# Nanobody mutations against an archaeal IclR-type HTH protein

The target is an IclR-type helix-turn-helix (HTH) domain-containing protein from a Candidatus Bathyarchaeota archaeon; the sequence may represent a single domain. The site consists mainly of strands and loops, with some helical residues, and presents both polar and aromatic side chains.

Target sequence: MIKRRNIWRELEVGFGGGSKFRILLHLALHHKEAHTKYSLVRATGLRTPTVGEYLRTLVKLGWVKEYPFTPRTYQINIDHIVVKCFIDFLEKIKNIKGLATQ

Starting nanobody (VHH): QVQLQESGGGLVQAGGSLRLSCAVSGSTLRPYNMGWYRQAPGKQREFVASIARKGKTDYRDSVKGRFTISRDNAKNTVYLQMNSLKPEDTAVYYCNALIESPSDPGRYINYWGQGTQVTVSS

Predicted starting complex, target first:
């Protein structure tokens, strides 16, 4: 069976952060949107307590902003220098010809 | 393209009142959850009040009973009535519009205004 190359999966494995990395990756790839915990659970396939714990960590780091009420949503903080660098990195990966980025 | 323009800020004595307006253009107001946030110098932007598209309101505890958010869909405008103002309320106030993706429940697009200054002197 020929596996289609998925660079996002390679980043998850290569960085060694485990499946929680999917949360950060999803937020960074969709940095223009705010996300409920429910949508992040659906997008990553992780269990709700796992998503909740990691979101609290990301908020504490200042990498994610929490918007309480209306409903409660989370959005990656593009003003944080580490996050800005990470998004730039992901954009460069998207622009490499011949990679499957879906 | 949704644009938000705040107005009604200014200088007011403690105990006074102001009414902020947020005019929405480029779309109708009806489908949006609307909110007010504020940012004092050197501090993070913080939630003040929200009003859902169906009318449910929420408030930061420190402004409950003093501030009232309302919406007028016909005028494409959201209001924040601020009574019993305190020096701690001094900040730039930002209007926020939030709309849920029709194809992805729980994903939202944020729009922000440019802000209006509120200064409360003691």
């Amino acid at each position: 069976m020929i596996k289609r190359r998925n660079i996002w999966r390679e980043l998850e494995v290569g960085f060694g952060g485990g499946s929680k990395f999917r949360i950060l990756l999803h937020l960074a790839l969709h940095h223009k949107e705010a996300h409920t915990k429910y949508s992040l659970v659906r997008a990553t396939g992780l269990r709700t307590p796992t998503v909740g714990e990691y979101l609290r960590t990301l908020v504490k780091l200042g990498w994610v902003k929490e918007y309480p009420f209306t409903p409660r949503t989370y959005q990656i903080n593009i003003d944080h220098i580490v996050v800005k660098c990470f998004i730039d990195f992901l954009e460069k990966i998207k622009n490499i010809k011949g990679l499957a980025t879906q | 393209q949704v644009q938000l323009q705040e107005s009604g800020g200014g200088l007011v004595q403690a105990g006074g009142s102001l009414r902020l307006s947020c005019a929405v253009s480029g779309s109708t107001l009806r489908p949006y959850n609307m909110g007010w946030y504020r940012q004092a110098p050197g501090k993070q932007r913080e939630f003040v009040a929200s009003i859902a598209r169906k009318g449910k309101t929420d408030y930061r505890d420190s402004v409950k009973g003093r501030f009232t958010i309302s919406r007028d869909n016909a005028k494409n405008t959201v209001y924040l009535q601020m009574n019993s103002l305190k020096p701690e309320d001094t900040a730039v106030y930002y209007c926020n519009a939030l709309i849920e993706s029709p194809s992805d429940p729980g994903r939202y697009i944020n729009y922000w205004g440019q802000g209006t200054q509120v200064t409360v002197s003691s």

Every structure and effect described here is a computational prediction, with no measurement behind it. Each variant is made from, and compared with, the parent, meaning the best design so far. Numbering is sequential along each chain and follows no antibody scheme.

## Met34 to Arg and Ser50 to Met

Mutating Met34 to Arg in CDR1 and Ser50 to Met in CDR2 is predicted to diminish binding. In the parent, Met34 has no consistent target contact and Ser50 only grazes the target's Phe69. The variant cannot be placed reliably and is dropped. Position 34 usually faces a nanobody's core, where a charge could be disruptive, but the two effects are not separated.

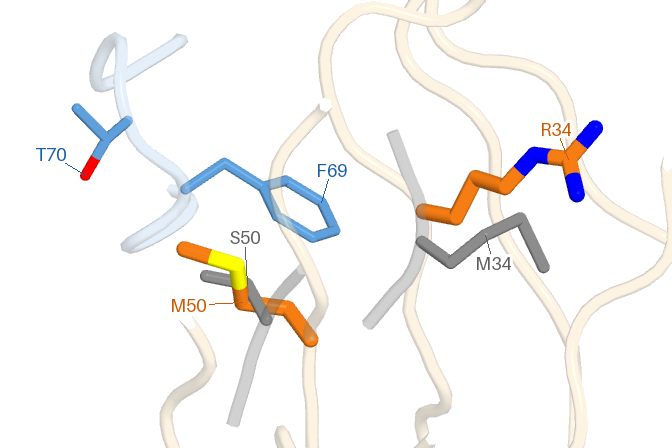
Ser50 to Met and Met34 to Arg with target Phe69 and Thr70, showing old side chains in gray, new ones in orange and target residues in blue. The close-ups each come from a single predicted structure, whose polar contacts are dashed; the text goes by what most predictions agree on, which may be fewer bonds.

## Leu98 to Phe and Tyr108 to Leu

The CDR3 pair Leu98 to Phe and Tyr108 to Leu is disfavored by the calculation. Leu98 only brushes the target's Pro71, whereas Tyr108 lies against target Ala34, Thr36, Pro71 and Thr73 and shares a backbone hydrogen bond with Ala34. The variant's binding geometry is uncertain, though losing that broad ring is a plausible cost. The parent stays.

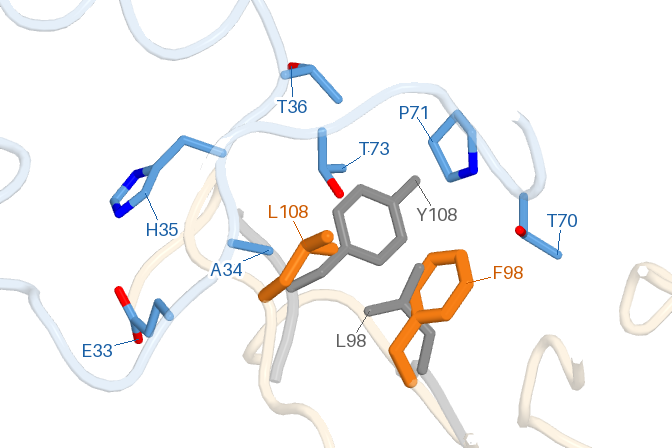
Tyr108 to Leu and Leu98 to Phe, overlaid on the parent's pose, near target Ala34, Thr36, Pro71 and Thr73.

## Met34 to Thr and Gly106 to Trp

With Met34 to Thr in CDR1 and Gly106 to Trp in CDR3, predicted affinity is lower. Unlike Met34, Gly106 engages the target, hydrogen bonding through its backbone to Thr36 and Ser39. Such a close approach may leave no room for an indole ring, although there is no dependable model of the variant to confirm this. Neither mutation is kept.

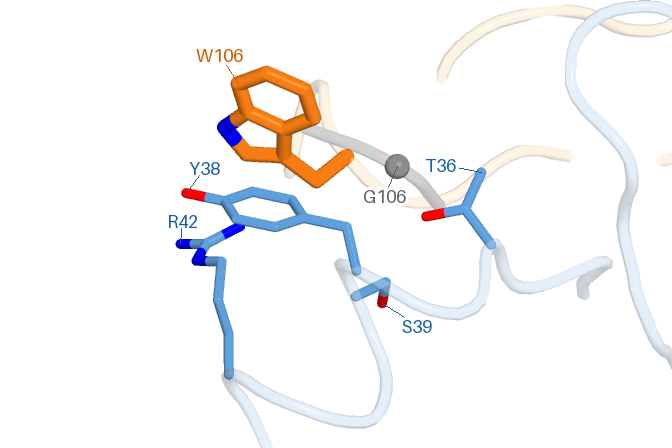
Gly106 to Trp beside target Thr36, Tyr38, Ser39 and Arg42.

## Ser101 to Leu

Ser101 to Leu, in CDR3, is predicted to boost binding. Serine makes no lasting contact, while leucine rests against the target's Glu33, probably along the nonpolar stem of the glutamate. That gain appears to outweigh the loss of packing between binder Arg107 and target His35. This variant becomes the parent.

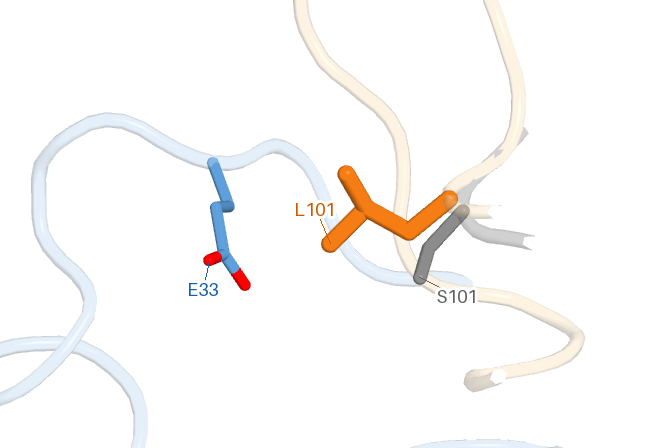
Ser101 to Leu next to target Glu33.

## Asp58 to Asn and Asp104 to His

The predicted effect of Asp58 to Asn in CDR2 with Asp104 to His in CDR3 is positive. Asp58 only skims the target's Thr70, whereas Asn58 settles against Phe69. Asp104 has a marginal contact with target Arg42, and His104 has no consistent partner. A neutral amide may suit the aromatic neighbor better than a carboxylate, but neither mutation is tested alone. Both are carried forward.

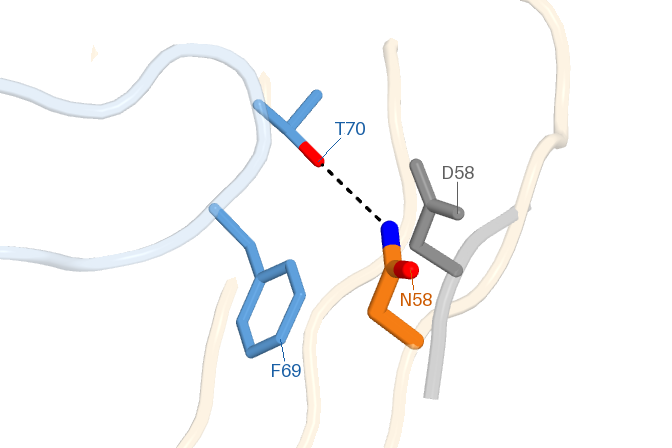
Asp58 to Asn beside target Phe69 and Thr70.

## Asn58 to Gln and Arg107 to Asn

After Asn58 to Gln in CDR2 and Arg107 to Asn in CDR3, predicted affinity is much lower. Position 58 trades packing against target Phe69 for a hydrogen bond to Thr70. Arg107 lies against the target's His30, hydrogen bonds to it and forms a salt bridge with Glu33; Asn107 instead hydrogen bonds to Glu33, His35 and Ser39. The new bonds apparently cannot replace the lost charge pairing and packing, and the parent is retained.

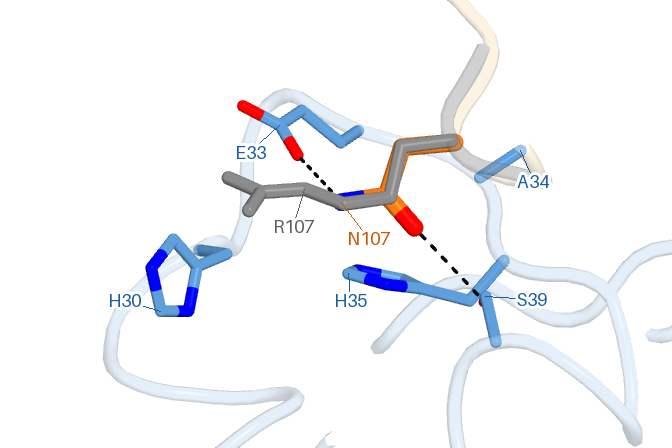
Arg107 to Asn among target His30, Glu33, His35 and Ser39.

## Gly106 to Ile

On its own, Gly106 to Ile is computed to be strongly unfavorable. The parent's CDR3 backbone hydrogen bonds to target Thr36 and Ser39 here, but the variant has no reliable placement. A bulky side chain probably obstructs that approach or restricts a loop conformation open to glycine, which also fits the tryptophan variant. Glycine stays.

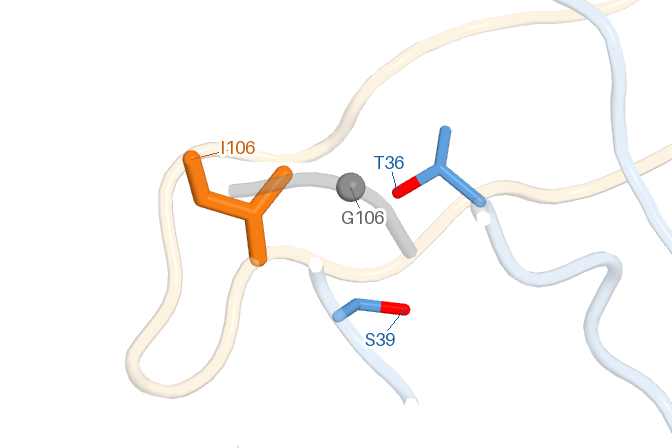
Gly106 to Ile, overlaid on the parent's pose, with target Thr36 and Ser39.

## Tyr108 to Leu and Ile109 to Thr

Together, Tyr108 to Leu and Ile109 to Thr in CDR3 are predicted to diminish binding sharply. Leu108 keeps the backbone hydrogen bond and packing with target Ala34, but loses tyrosine's contacts with Thr36, Pro71 and Thr73. Thr109 gives up isoleucine's contact with target Glu33. Backbone pairing seems insufficient without the packing around it, and the variant is discarded.

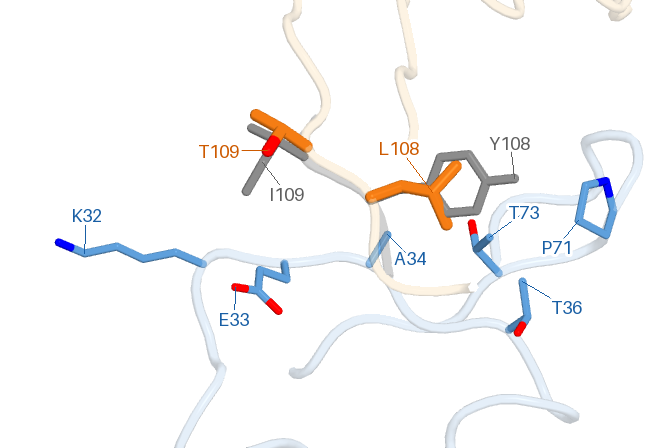
Tyr108 to Leu and Ile109 to Thr near target Glu33, Ala34, Thr36, Pro71 and Thr73.

## Gly106 to Leu and Arg107 to Lys

For Gly106 to Leu with Arg107 to Lys, both in CDR3, the predicted effect is strongly negative. In the parent, these neighbors supply backbone hydrogen bonds to target Thr36 and Ser39 and side-chain interactions with His30 and Glu33. How the variant would sit is unclear. Lysine preserves the charge, and the earlier replacements of glycine make leucine the likelier cause, though both may contribute. The parent is unchanged.

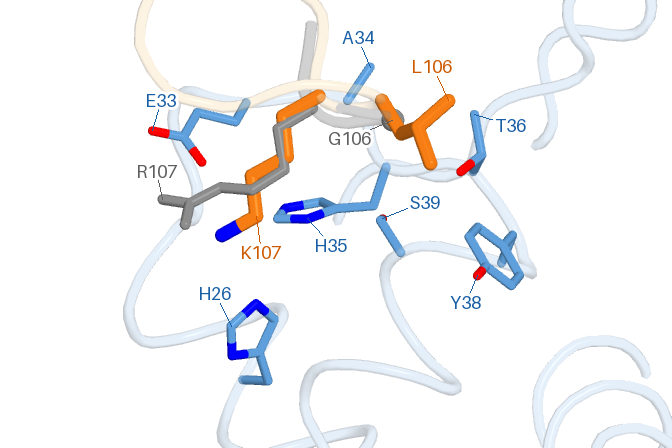
Arg107 to Lys and Gly106 to Leu near target Glu33, His35, Thr36 and Ser39.

## Tyr108 to Ile

The single CDR3 mutation Tyr108 to Ile is heavily disfavored by the calculation. No trustworthy bound arrangement emerges, so the new contacts are unknown. Isoleucine, like leucine, probably lacks the reach and flat face needed to span the target from Ala34 to Pro71 and Thr73. The parent keeps its tyrosine.

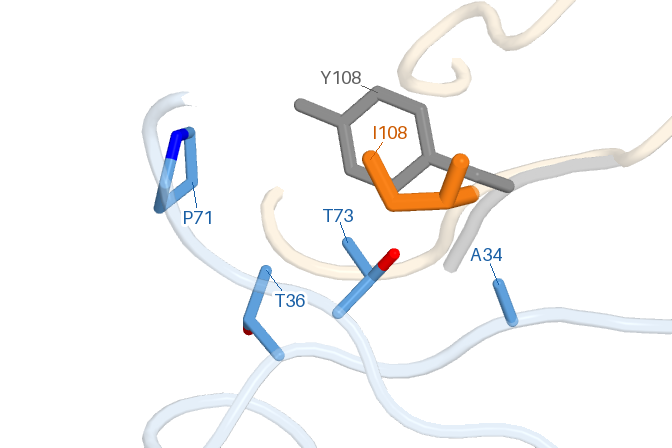
Tyr108 to Ile with target Ala34, Thr36, Pro71 and Thr73.

## Leu101 to Phe

Changing Leu101 to Phe in CDR3 lowers predicted affinity. Either side chain lies against the target's Glu33, but with phenylalanine present, binder Ile109 loses its own contact with that glutamate. The larger ring finds no new partner and may crowd its neighbors. Leucine is retained.

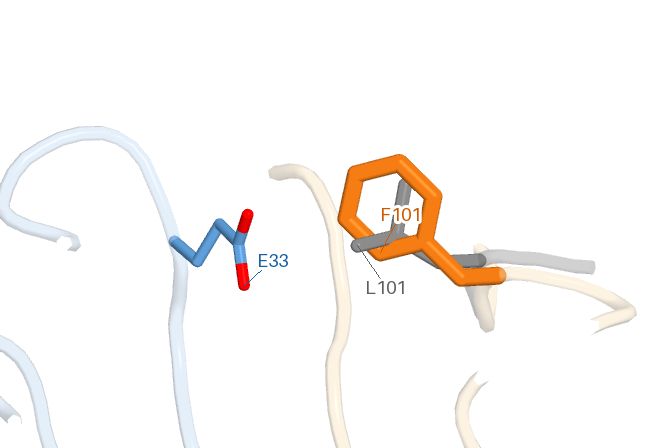
Leu101 to Phe next to target Glu33.

## Asn33 to Pro

Asn33 to Pro, in CDR1, leaves predicted binding essentially unchanged. Asparagine rests against the target's Thr70 and hydrogen bonds to its backbone, while proline only grazes Thr70 and Pro71. Elsewhere, binder Ala52 gains packing with target Thr70 and binder Leu98 with Pro71, while Tyr108 loses its packing with target Ala34. These shifts seem to cancel, and the proline is not adopted.

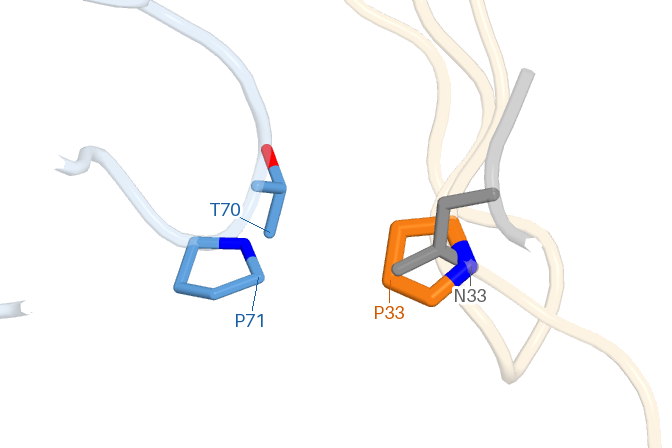
Asn33 to Pro beside target Thr70 and Pro71.

## Ile109 to Ser and Asn110 to Ile

The CDR3 pair Ile109 to Ser and Asn110 to Ile is computed to be favorable. Position 109 loses its contact with target Glu33, while position 110 exchanges a hydrogen bond to target Gln75 for packing against Tyr67. Covering that aromatic ring with a nonpolar side chain plausibly supplies the gain, although the mutations are not separated. The tolerated loss at 109 also suggests that Tyr108 to Leu was the costlier half of its earlier pairing with Ile109 to Thr. Ser109 and Ile110 enter the parent.

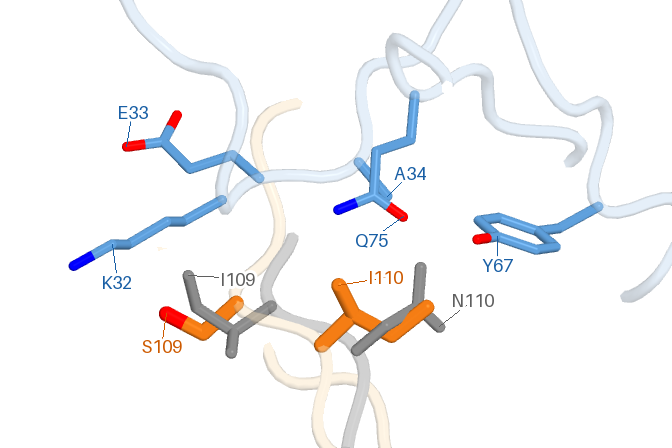
Asn110 to Ile and Ile109 to Ser near target Glu33, Ala34, Tyr67 and Gln75.

## Leu98 to Phe and Leu101 to Phe

Combining Leu98 to Phe and Leu101 to Phe in CDR3 has a negative predicted effect. In this parent Leu98 sits against the target's Phe69, whereas Phe98 makes only glancing contact with Phe69 and Thr70. Position 101 still meets target Glu33, but binder Gly106 loses a backbone hydrogen bond to target Thr36. The rings may shift the loop, though Phe101 was already disfavored alone, so the share due to Phe98 is uncertain. Both leucines stay.

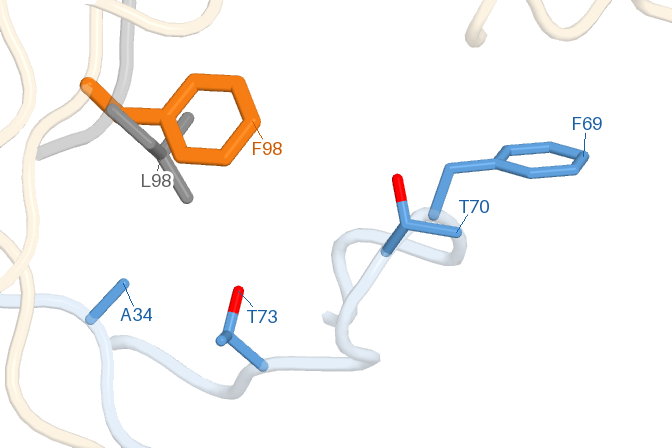
Leu98 to Phe among target Ala34, Phe69, Thr70 and Thr73.

## Leu98 to Ile and Pro105 to Thr

With Leu98 to Ile and Pro105 to Thr in CDR3, predicted affinity is far lower. Ile98 loses leucine's packing with target Phe69 and only skims Thr70 and Thr73. The backbone hydrogen bond from Pro105 to target Arg42 gives way to faint contacts with Ser39 and Arg42. Altered branching at 98 and a looser loop without proline could each contribute. The variant is dropped.

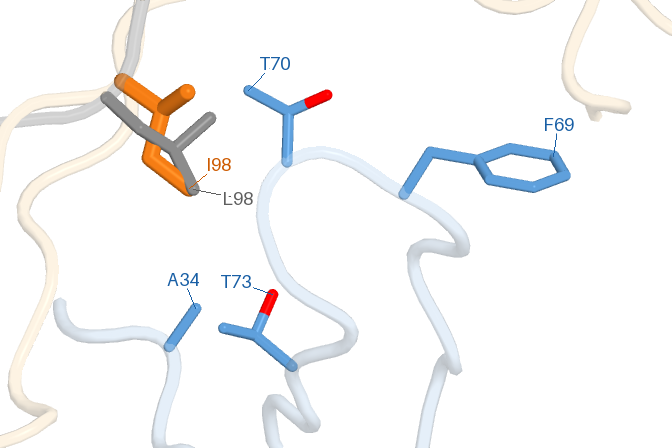
Leu98 to Ile among target Ala34, Phe69, Thr70 and Thr73.

## Asn58 to Leu and Asn96 to Leu

Asn58 to Leu in CDR2 with Asn96 to Leu in CDR3 is favored by the calculation. In this parent, Asn58 only brushes target Thr70, and Asn96 only brushes Phe69. Both leucines pack against Phe69, and Leu96 also reaches target Tyr67. Binder Lys56 gains contact with target Thr70 and binder Ile110 with Gln75, while framework Trp112 loses its packing with Tyr67. The pair probably gives the target's two rings a more nonpolar enclosure, and both mutations are kept.

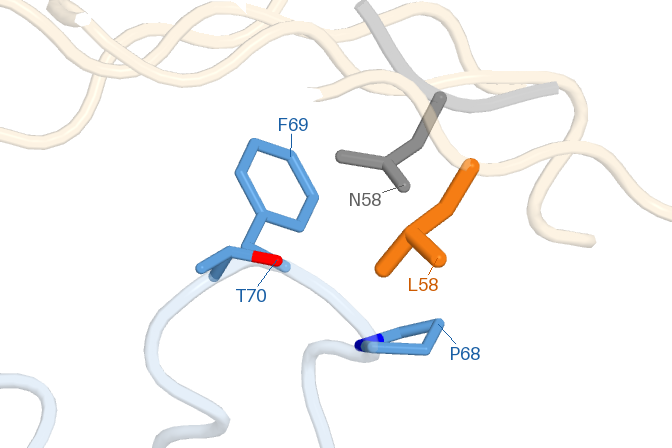
Asn58 to Leu beside target Pro68, Phe69 and Thr70.

## The final design and what the target wants

The last variant is the best overall, with predicted binding far stronger than that of the starting nanobody. It carries Asp58 to Leu (by way of Asn), Asn96 to Leu, Ser101 to Leu, Asp104 to His, Ile109 to Ser and Asn110 to Ile, and its interface is modelled with confidence.

Final nanobody: QVQLQESGGGLVQAGGSLRLSCAVSGSTLRPYNMGWYRQAPGKQREFVASIARKGKTLYRDSVKGRFTISRDNAKNTVYLQMNSLKPEDTAVYYCLALIELPSHPGRYSIYWGQGTQVTVSS

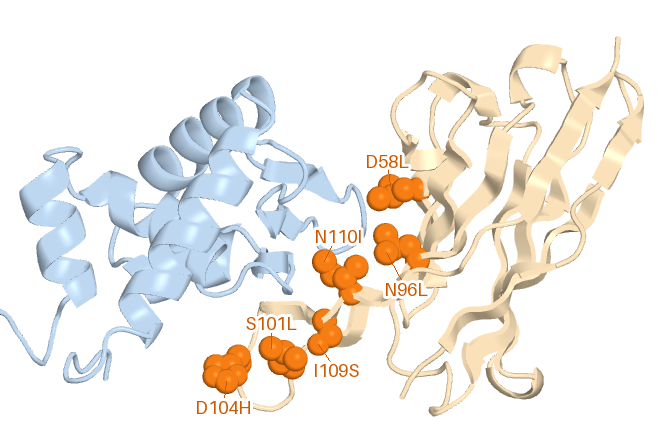
The final complex, with the target in pale blue, the binder in pale orange and side chains that differ from the start as orange spheres.

The predictions favor preserving the binder's CDR3 segment from 106 to 108. Gly106 brings the backbone up to target Thr36 and Ser39, Arg107 pairs with Glu33 and hydrogen bonds to His30, and Tyr108 pairs its backbone with Ala34 while reaching Pro71 and Thr73. Every variant that alters this segment is disfavored.

Around the target's Tyr67 and Phe69, the calculation favors medium-sized nonpolar side chains: leucine at binder positions 58, 96 and 98 and isoleucine at 110, alongside framework Tyr37 and Phe47. Leucine is also preferred at 101, against target Glu33. Binder Asn33 and Ser50 add hydrogen bonds to the backbone of target Thr70 and Pro68, respectively, though the first appears replaceable.

The predictions argue against bulk at 106, an aliphatic replacement for Tyr108 and phenylalanine at 101. Replacing Leu98, Pro105 or Arg107 also looks costly, but that evidence comes only from paired mutations.